# Side-chain substitutions in a minibinder against a VOC family protein

A site made largely of loops poses a chemical problem: exposed backbone groups, polar side chains and small nonpolar patches lie close together, and a binder must complement them while replacing the water around them. The site examined here belonged to a VOC family protein from Alphaproteobacteria, and the binder was an 83-residue miniprotein. All structures were computed, and every gain, loss or unchanged result is likewise an estimate from calculation, with no measurement behind it.

Target sequence: MSKIYHIAVKVPDVDKAKVFYKNLFGFEELKQSKVRDHTSCHLTDGVIDLAIIQYDSEDSPEAGLSGAGPCIHHFGVEVTDLESSHKQLKEMGCEILSKPGILPIKFRSPFGVVAEISPTGYFDTKHKNG

Starting binder sequence: NRDLAEMERIRQQMRAARSDETAVELFMRFLRVQLPLLAELEANSGDATARRDLARLKEIRSRTYILRRERFGNGRNGNFSQD

This is the structural model for those sequences.
Amino acid sequence: MSKIYHIAVKVPDVDKAKVFYKNLFGFEELKQSKVRDHTSCHLTDGVIDLAIIQYDSEDSPEAGLSGAGPCIHHFGVEVTDLESSHKQLKEMGCEILSKPGILPIKFRSPFGVVAEISPTGYFDTKHKNG
Amino acid sequence: NRDLAEMERIRQQMRAARSDETAVELFMRFLRVQLPLLAELEANSGDATARRDLARLKEIRSRTYILRRERFGNGRNGNFSQD
Repeated sequence: MSKIYHIAVKVPDVDKAKVFYKNLFGFEELKQSKVRDHTSCHLTDGVIDLAIIQYDSEDSPEAGLSGAGPCIHHFGVEVTDLESSHKQLKEMGCEILSKPGILPIKFRSPFGVVAEISPTGYFDTKHKNG
Repeated sequence: NRDLAEMERIRQQMRAARSDETAVELFMRFLRVQLPLLAELEANSGDATARRDLARLKEIRSRTYILRRERFGNGRNGNFSQD
């Protein structure tokens, strides 16, 4: 069975939003990084990776994929057979948004919702045994 | 375990790869070995040998996923794994 591993939320100010969620719910900060066109902070409840994303502008390539302004931008699913799932996405009428070779594979469902697939354990750096 | 050894061999080949295209191809081969082995070991997690092999699998996987991210992370339009 595939598992949801990741939720990404788009916010106007990542530094303020992360403090809000950390103080309110006690989430642990895993990492913050600046990519070319956005800043992401990854929080976790110990199970789910919650990415808080501030795009440099609404004109950034992915900023508007789920609409303008703050929103749940996408969610991510870990799959047990990446190639099979990728093929099924195409066969079921999804639009593949990621360039070849990029992980996660981002897609839009036929009804318009953005999500991703990645191989099992792709984000599981904090759950090593021992 | 022969599959664990193969996973480690592919990881080393990815480290040495001279092109991104070769590294991506090797990573896909890595997944073809790793994902079925993971399913097998998780199904047998009551066995002590399987638990030890699972821990080793997760170690190789983690290093390989980090290598993949470093090689192809932060593409021109943004997001690798963390978004």

In the starting model, binder helices 2 and 3 lay against the target's Pro119 to Asp124 segment and neighbouring residues, while the binder's C-terminal tail reached a histidine-rich patch of strands. Each candidate was made from the best design up to that point, called the reference, and replaced it only if predicted to be better.

## The helical face near target Thr120 and Asp124

The first candidate changed Leu35 to Gln in binder helix 2, where the leucine had only grazed target Thr80, Asp81 and Thr120. The predicted result was better than for the starting design, and this candidate became the reference. Gln35 settled against Thr120 and the binder shifted. Binder Met28 moved from target Glu83 to Leu82 and Pro119, Val24 replaced Phe27 against target Leu103, and binder Arg32 lost its salt bridge to Glu83. A neutral amide probably suited these polar surroundings better than a hydrocarbon, although the shift itself may have contributed.

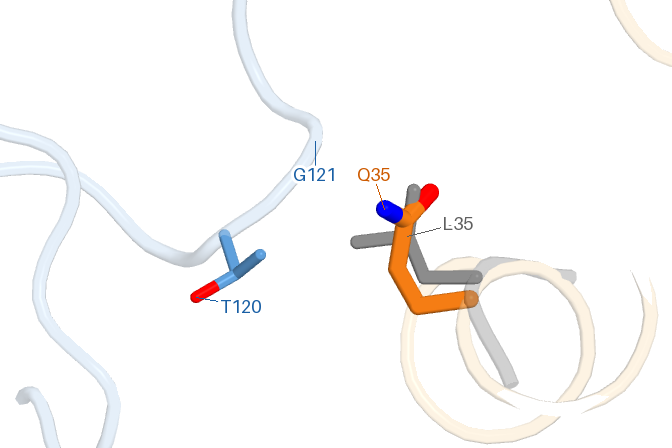
Leu35 to Gln near target Thr120 and Gly121, with the old binder laid onto the new pose and, as in all close-ups, the old side chain gray, the new one orange and target residues blue. Only one of the repeated predictions is pictured each time, with dashes for its possible hydrogen bonds; the discussion ignores those that don't recur across predictions.

Tyr65 to Asn altered a helix 3 residue that had hydrogen-bonded to the backbone of target Gly121 and rested against Asp124. The modelled interaction lost a great deal of strength against the reference, and the variant could not be placed reliably on the target. Asparagine can form hydrogen bonds, but it presumably lacked both the reach and the broad surface of the tyrosine.

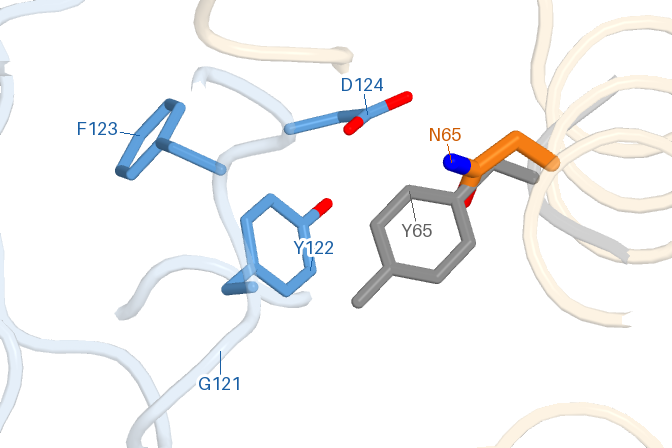
Tyr65 to Asn, overlaid on the reference pose beside target Gly121 to Asp124.

In helix 2, Phe27, which lay against target Tyr122, was changed to Leu. Judged against the reference, this conferred greatly diminished predicted binding, and no dependable arrangement emerged. Since leucine is also hydrophobic, the size or flat shape of the ring seemed to be what mattered.

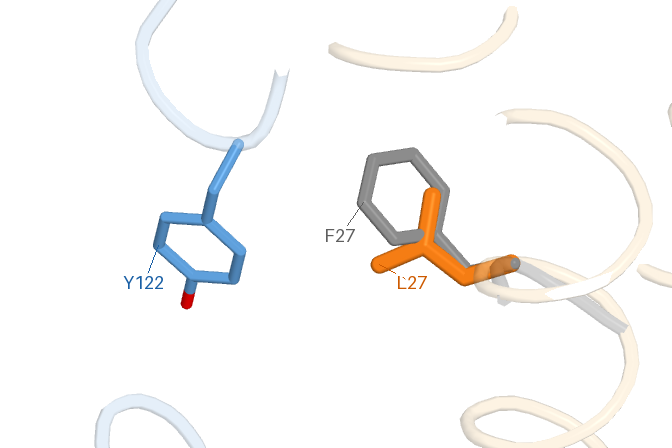
Phe27 to Leu, overlaid on the reference pose beside target Tyr122.

The next candidate combined Gln35 to Arg with Arg61 to Lys. Gln35 had contacted target Thr120, while Arg61, in helix 3, had formed a salt bridge with Asp124 and a hydrogen bond to the backbone of Phe123. The pair was computed to be worse than the reference, and its placement was uncertain. Lysine keeps the charge of arginine but has fewer hydrogen-bond donors, and position 35 had acquired a charge. Either substitution could have been responsible.

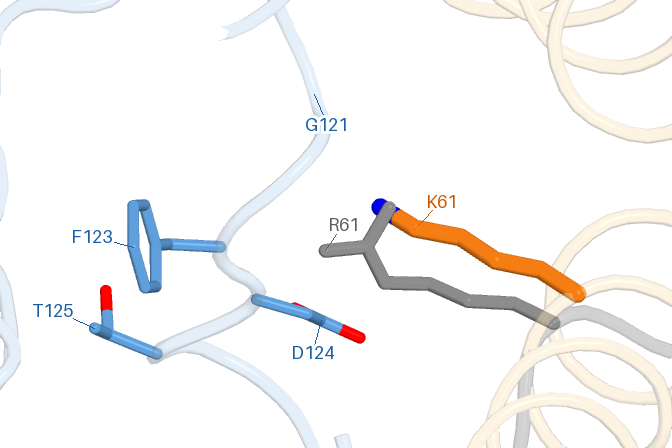
Arg61 to Lys near target Gly121, Phe123, Asp124 and Thr125.

Arg61 to His addressed the same link to target Phe123 and Asp124 on its own. The predicted interaction lost strength against the reference, with no well-defined pose. Histidine is shorter and mostly uncharged at neutral pH, so it probably could not serve the carboxylate and the backbone together.

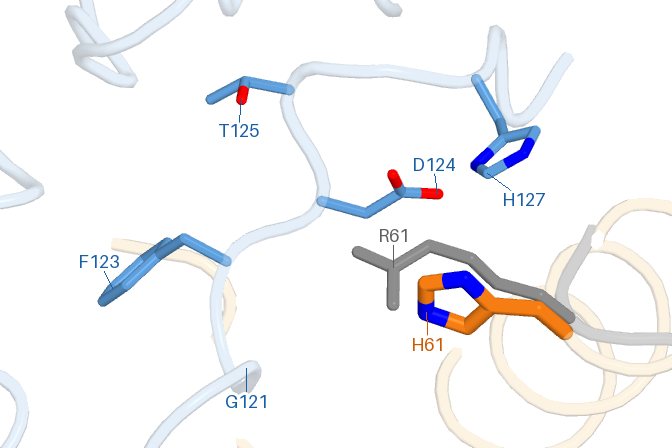
Arg61 to His near target Phe123, Asp124 and His127.

## The binder's tail and the flanks of its helices

Leu38 to Lys was paired with Phe80 to Tyr. In the reference, Leu38 of helix 2 had no persistent target contact, whereas Phe80 of the tail leaned on target Tyr122. Relative to that design, the pair conferred much weaker predicted binding and left the binder's position unresolved. Both substitutions added polarity to nonpolar side chains, which might have disturbed the binder's own packing or the ring contact, but their effects could not be separated.

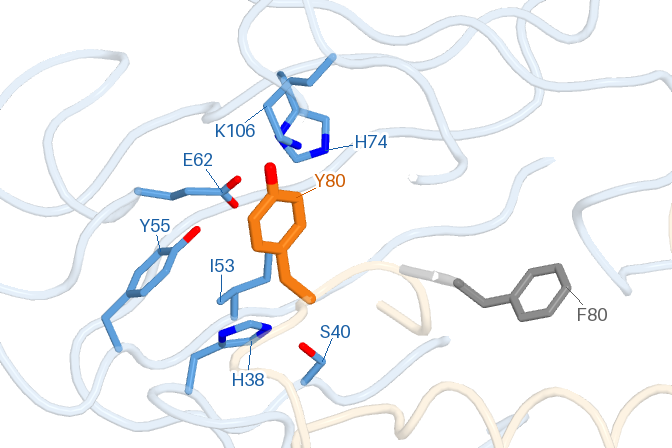
Phe80 to Tyr, overlaid on the reference pose with target His38, Ser40, Ile53, His74 and Lys106 among the residues drawn.

Gly78 to Asp introduced a side chain at a tail position that had just brushed target Ile102. The computed outcome was far worse than for the reference, and no trustworthy complex was obtained. So light a contact did not explain the loss. The tail may have needed a backbone turn, or a close approach, that glycine permits.

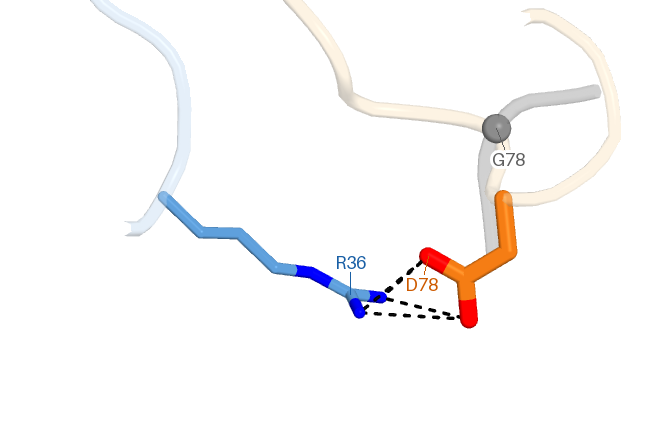
Gly78 to Asp near target Arg36.

Another candidate carried Leu38 to Phe and Arg61 to Glu, altering a residue without a lasting target contact and the arginine that engaged target Phe123 and Asp124. Its modelled interaction lost much of the reference's strength, and its docking was ambiguous. A glutamate facing Asp124 would be expected to turn attraction into repulsion, though the larger residue at position 38 may also have played a part.

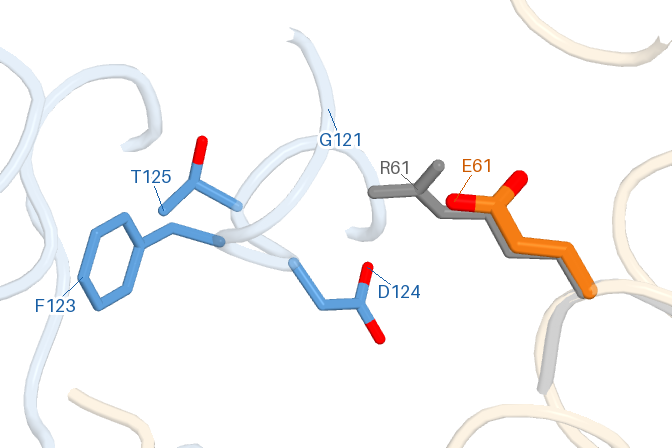
Arg61 to Glu, overlaid on the reference pose near target Gly121, Phe123, Asp124 and Thr125.

Asp83 to Thr changed the binder's C-terminal residue. The aspartate had hydrogen-bonded through its backbone to target His6 and His74, made further hydrogen bonds to His38 and Ser40, and lain against Ile53. Judged against the reference, threonine conferred sharply diminished predicted binding, without a credible pose. It retained the backbone groups, so the loss suggested that the side-chain carboxylate helped to seat the tail among these polar residues, or that a branched residue fitted poorly.

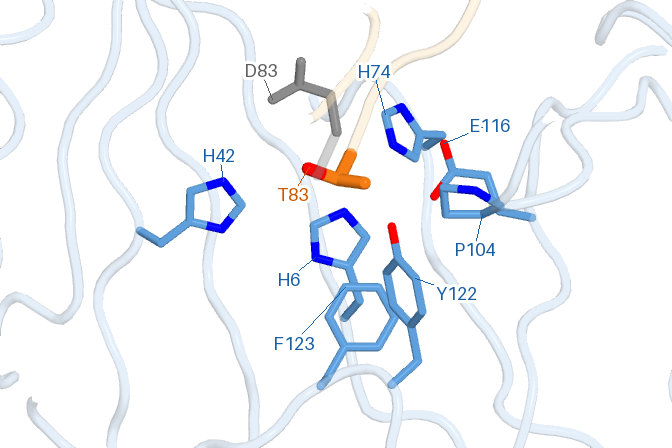
Asp83 to Thr with target His6, His42, His74 and Glu116 among the residues drawn.

Leu31 to Phe enlarged a helix 2 residue that had nestled against target Pro119 and Gly121. The prediction was far worse than for the reference, and the model did not settle on a placement. These target residues offer a compact surface close to the backbone, which probably left too little room for a rigid ring.

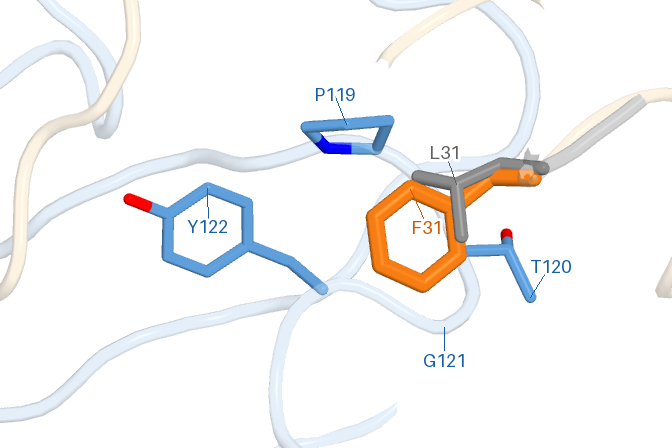
Leu31 to Phe, overlaid on the reference pose beside target Pro119 to Tyr122.

Glu42 to Ala removed a charge from helix 2 at a position with no sustained target contact. The predicted interaction kept about the strength of the reference, and the substitution was not carried forward. Ala42 also stayed clear of the target, consistent with a position outside the working interface.

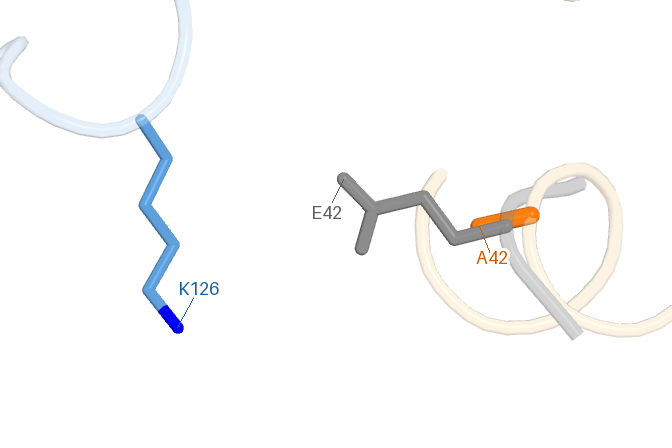
Glu42 to Ala, shown with target Lys126.

## The interface rim and the target's C-terminal segment

Arg69 to Met was introduced together with Asn79 to Val. Arg69, in helix 3, had lain against target Lys31, bringing like charges together. Asn79, in the tail, had touched target Gly101 and Ile102, hydrogen-bonded to the Gly101 backbone and paired backbone to backbone with Leu103. Compared with the reference, the pair conferred improved predicted binding, and both substitutions entered the new reference.

Met69 made no regular target contact, Val79 kept only the backbone bond to Leu103, and binder Val24 lost touch with Leu103. The gain thus came despite lost contacts. Relief of charge repulsion and valine's preference for an extended backbone were both plausible causes, but neither was tested alone.

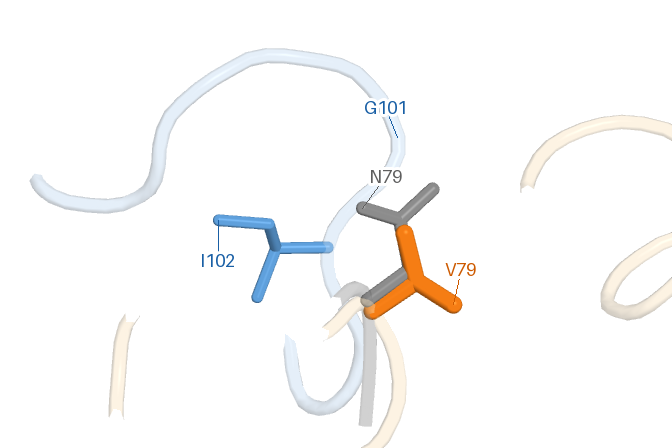
Asn79 to Val near target Gly101 and Ile102.

Gln35 to Asp placed a short acidic side chain where glutamine had met target Thr120. The computed result was far worse than for the reference. Asp35 contacted target Thr80 instead, and the binder shifted: Phe27 left target Tyr122 for Leu103 and Pro119, Met28 traded Pro119 for Glu83, and binder Leu31 lost Gly121. The new charge may have been unfavourable near target Asp81, and the displacement broke up the earlier helix 2 packing.

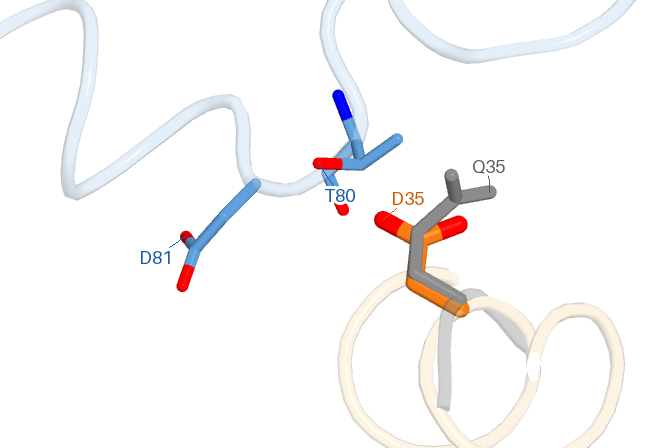
Gln35 to Asp near target Thr80 and Asp81, with the old binder laid onto the new pose.

Lys58 to Asp reversed the charge of a helix 3 residue that had touched target Gly130. The modelled interaction gained greatly in strength over the reference, and the candidate took its place. Asp58 lay against target His127, binder Arg61 and Ser62 also reached that histidine, and Arg61 pressed more closely on Asp124. Because Lys126 and Lys128 flank His127, an acidic residue probably let this basic segment approach the helix, although Asp58 itself showed no salt bridge.

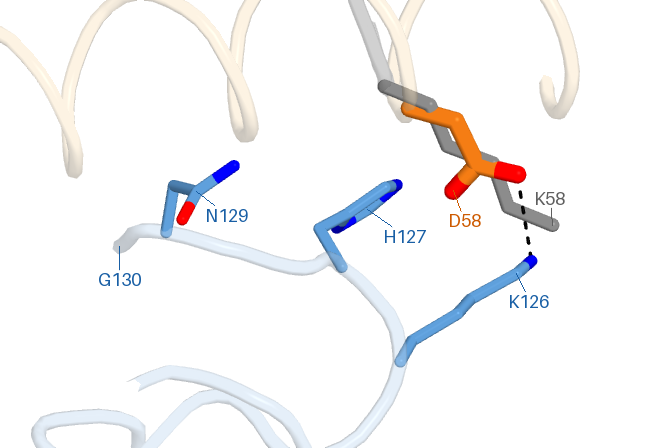
Lys58 to Asp near target Lys126, His127, Asn129 and Gly130.

Gln35 to Lys replaced a side chain that by then contacted both target Thr120 and Gly121. Judged against the reference, it conferred diminished predicted binding. Lys35 kept Thr120 but not Gly121, and a new contact between binder Met69 and target Gly130 did not compensate. Together with the leucine, aspartate and arginine results, the last confounded by a second substitution, this suggested a preference for a polar but uncharged residue.

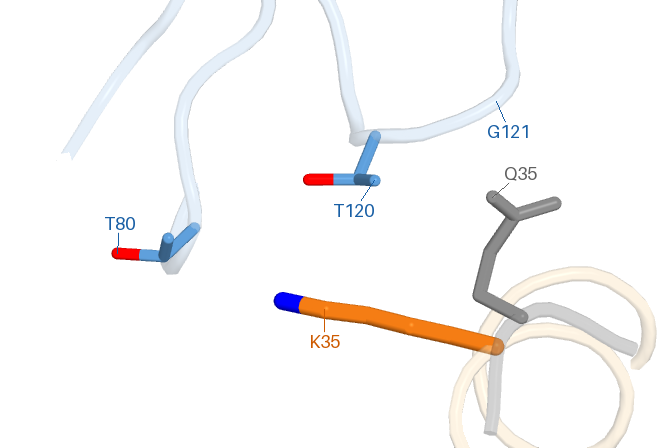
Gln35 to Lys near target Thr80, Thr120 and Gly121.

Arg68 to Ser shortened a helix 3 residue that had lain along target Tyr122 and hydrogen-bonded to the backbones of Tyr122 and Gly130. The prediction was worse than for the reference. Ser68 no longer engaged the target, and the binder moved. Met28, Leu31 and Gln35 lost their respective contacts with target Pro119, Gly121 and Thr120, while Val24 gained Gly101 and Phe27 gained Leu103 and Pro119. The long arginine had apparently helped to hold both helices in register.

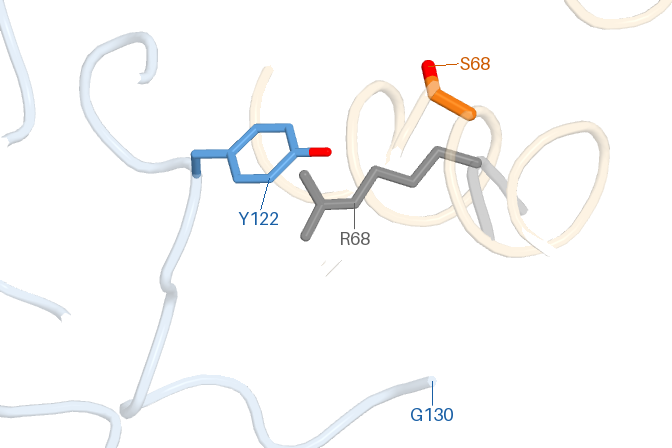
Arg68 to Ser near target Tyr122 and Gly130.

## The tail beside target Leu103 and Tyr122

Phe72 to Gln was combined with Ser81 to Gly. Phe72, in helix 3, had no stable target contact, whereas the backbone of Ser81 had hydrogen-bonded to the target's Leu103 backbone and to Tyr122. The predicted interaction lost considerable strength against the reference.

Gln72 reached target Ile102 and Leu103 and hydrogen-bonded to the Leu103 backbone, but Gly81 merely skimmed target Val35. As the binder shifted, Phe27 lost Tyr122, Met28 exchanged Leu82 and Pro119 for Glu83, Leu31 met Leu82, and the Arg32 salt bridge to Glu83 returned. Glycine may have loosened the tail, or the glutamine may have competed for Leu103; this candidate could not distinguish the two.

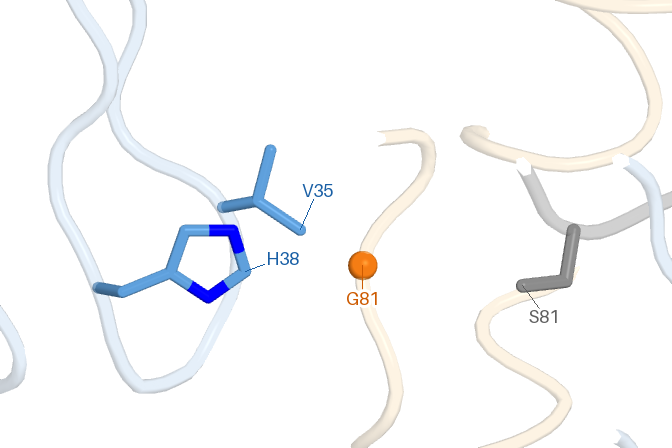
Ser81 to Gly near target Val35 and His38, with the old binder laid onto the new pose.

Phe80 to Trp enlarged the tail's aromatic contact with target Tyr122. Set against the reference, it conferred greatly diminished predicted binding, and no convincing pose was found. The indole may have been too bulky for the space, a reading compatible with the earlier tyrosine result, although that had involved a second substitution.

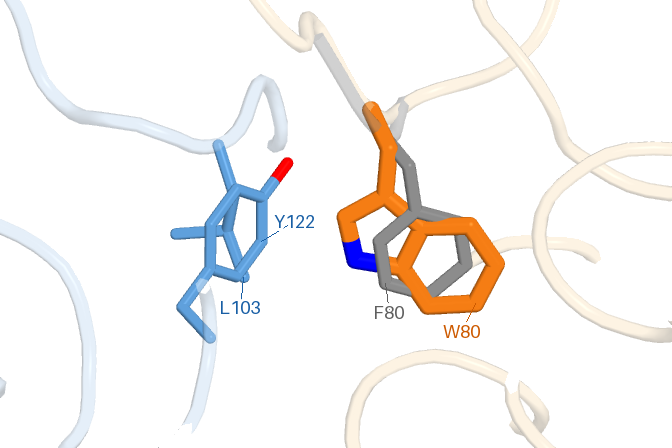
Phe80 to Trp near target Leu103 and Tyr122.

## The assembled interface

The best design overall carried Leu35 to Gln, Lys58 to Asp, Arg69 to Met and Asn79 to Val. It was predicted to bind far better than the starting design, and its interface was modelled with confidence.

Final binder sequence: NRDLAEMERIRQQMRAARSDETAVELFMRFLRVQQPLLAELEANSGDATARRDLARLDEIRSRTYILRMERFGNGRNGVFSQD

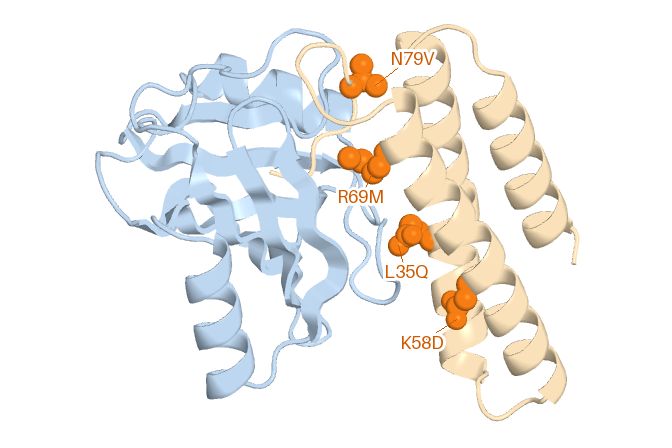
The final complex, with the target pale blue, the binder pale orange and the side chains that differ from the start shown as orange spheres.

On helix 2, the predictions favoured an aromatic Phe27 against target Tyr122, an aliphatic Leu31 against Pro119 and Gly121, and a neutral, polar Gln35 at Thr120, with Met28 covering Leu82 and Pro119. On helix 3, they favoured long hydrogen-bond donors: Arg61 for target Asp124, Tyr65 for the Gly121 backbone, and Arg68 for the backbones of Tyr122 and Gly130. An acidic residue was preferred at position 58, beside the target's basic C-terminal segment, and position 42 tolerated the loss of its charge.

In the tail, the favoured arrangement kept Gly78, paired the backbones of Val79 and Ser81 with target Leu103, set Phe80 against Tyr122 and ended with Asp83 among the target's histidines. The predictions argued against shortening the side chains at binder positions 27, 61, 65 and 68, enlarging those at 31, 78 and 80, charging position 35 or removing the carboxylate at 83. More tentatively, they also argued against a positive charge at position 69, next to target Lys31.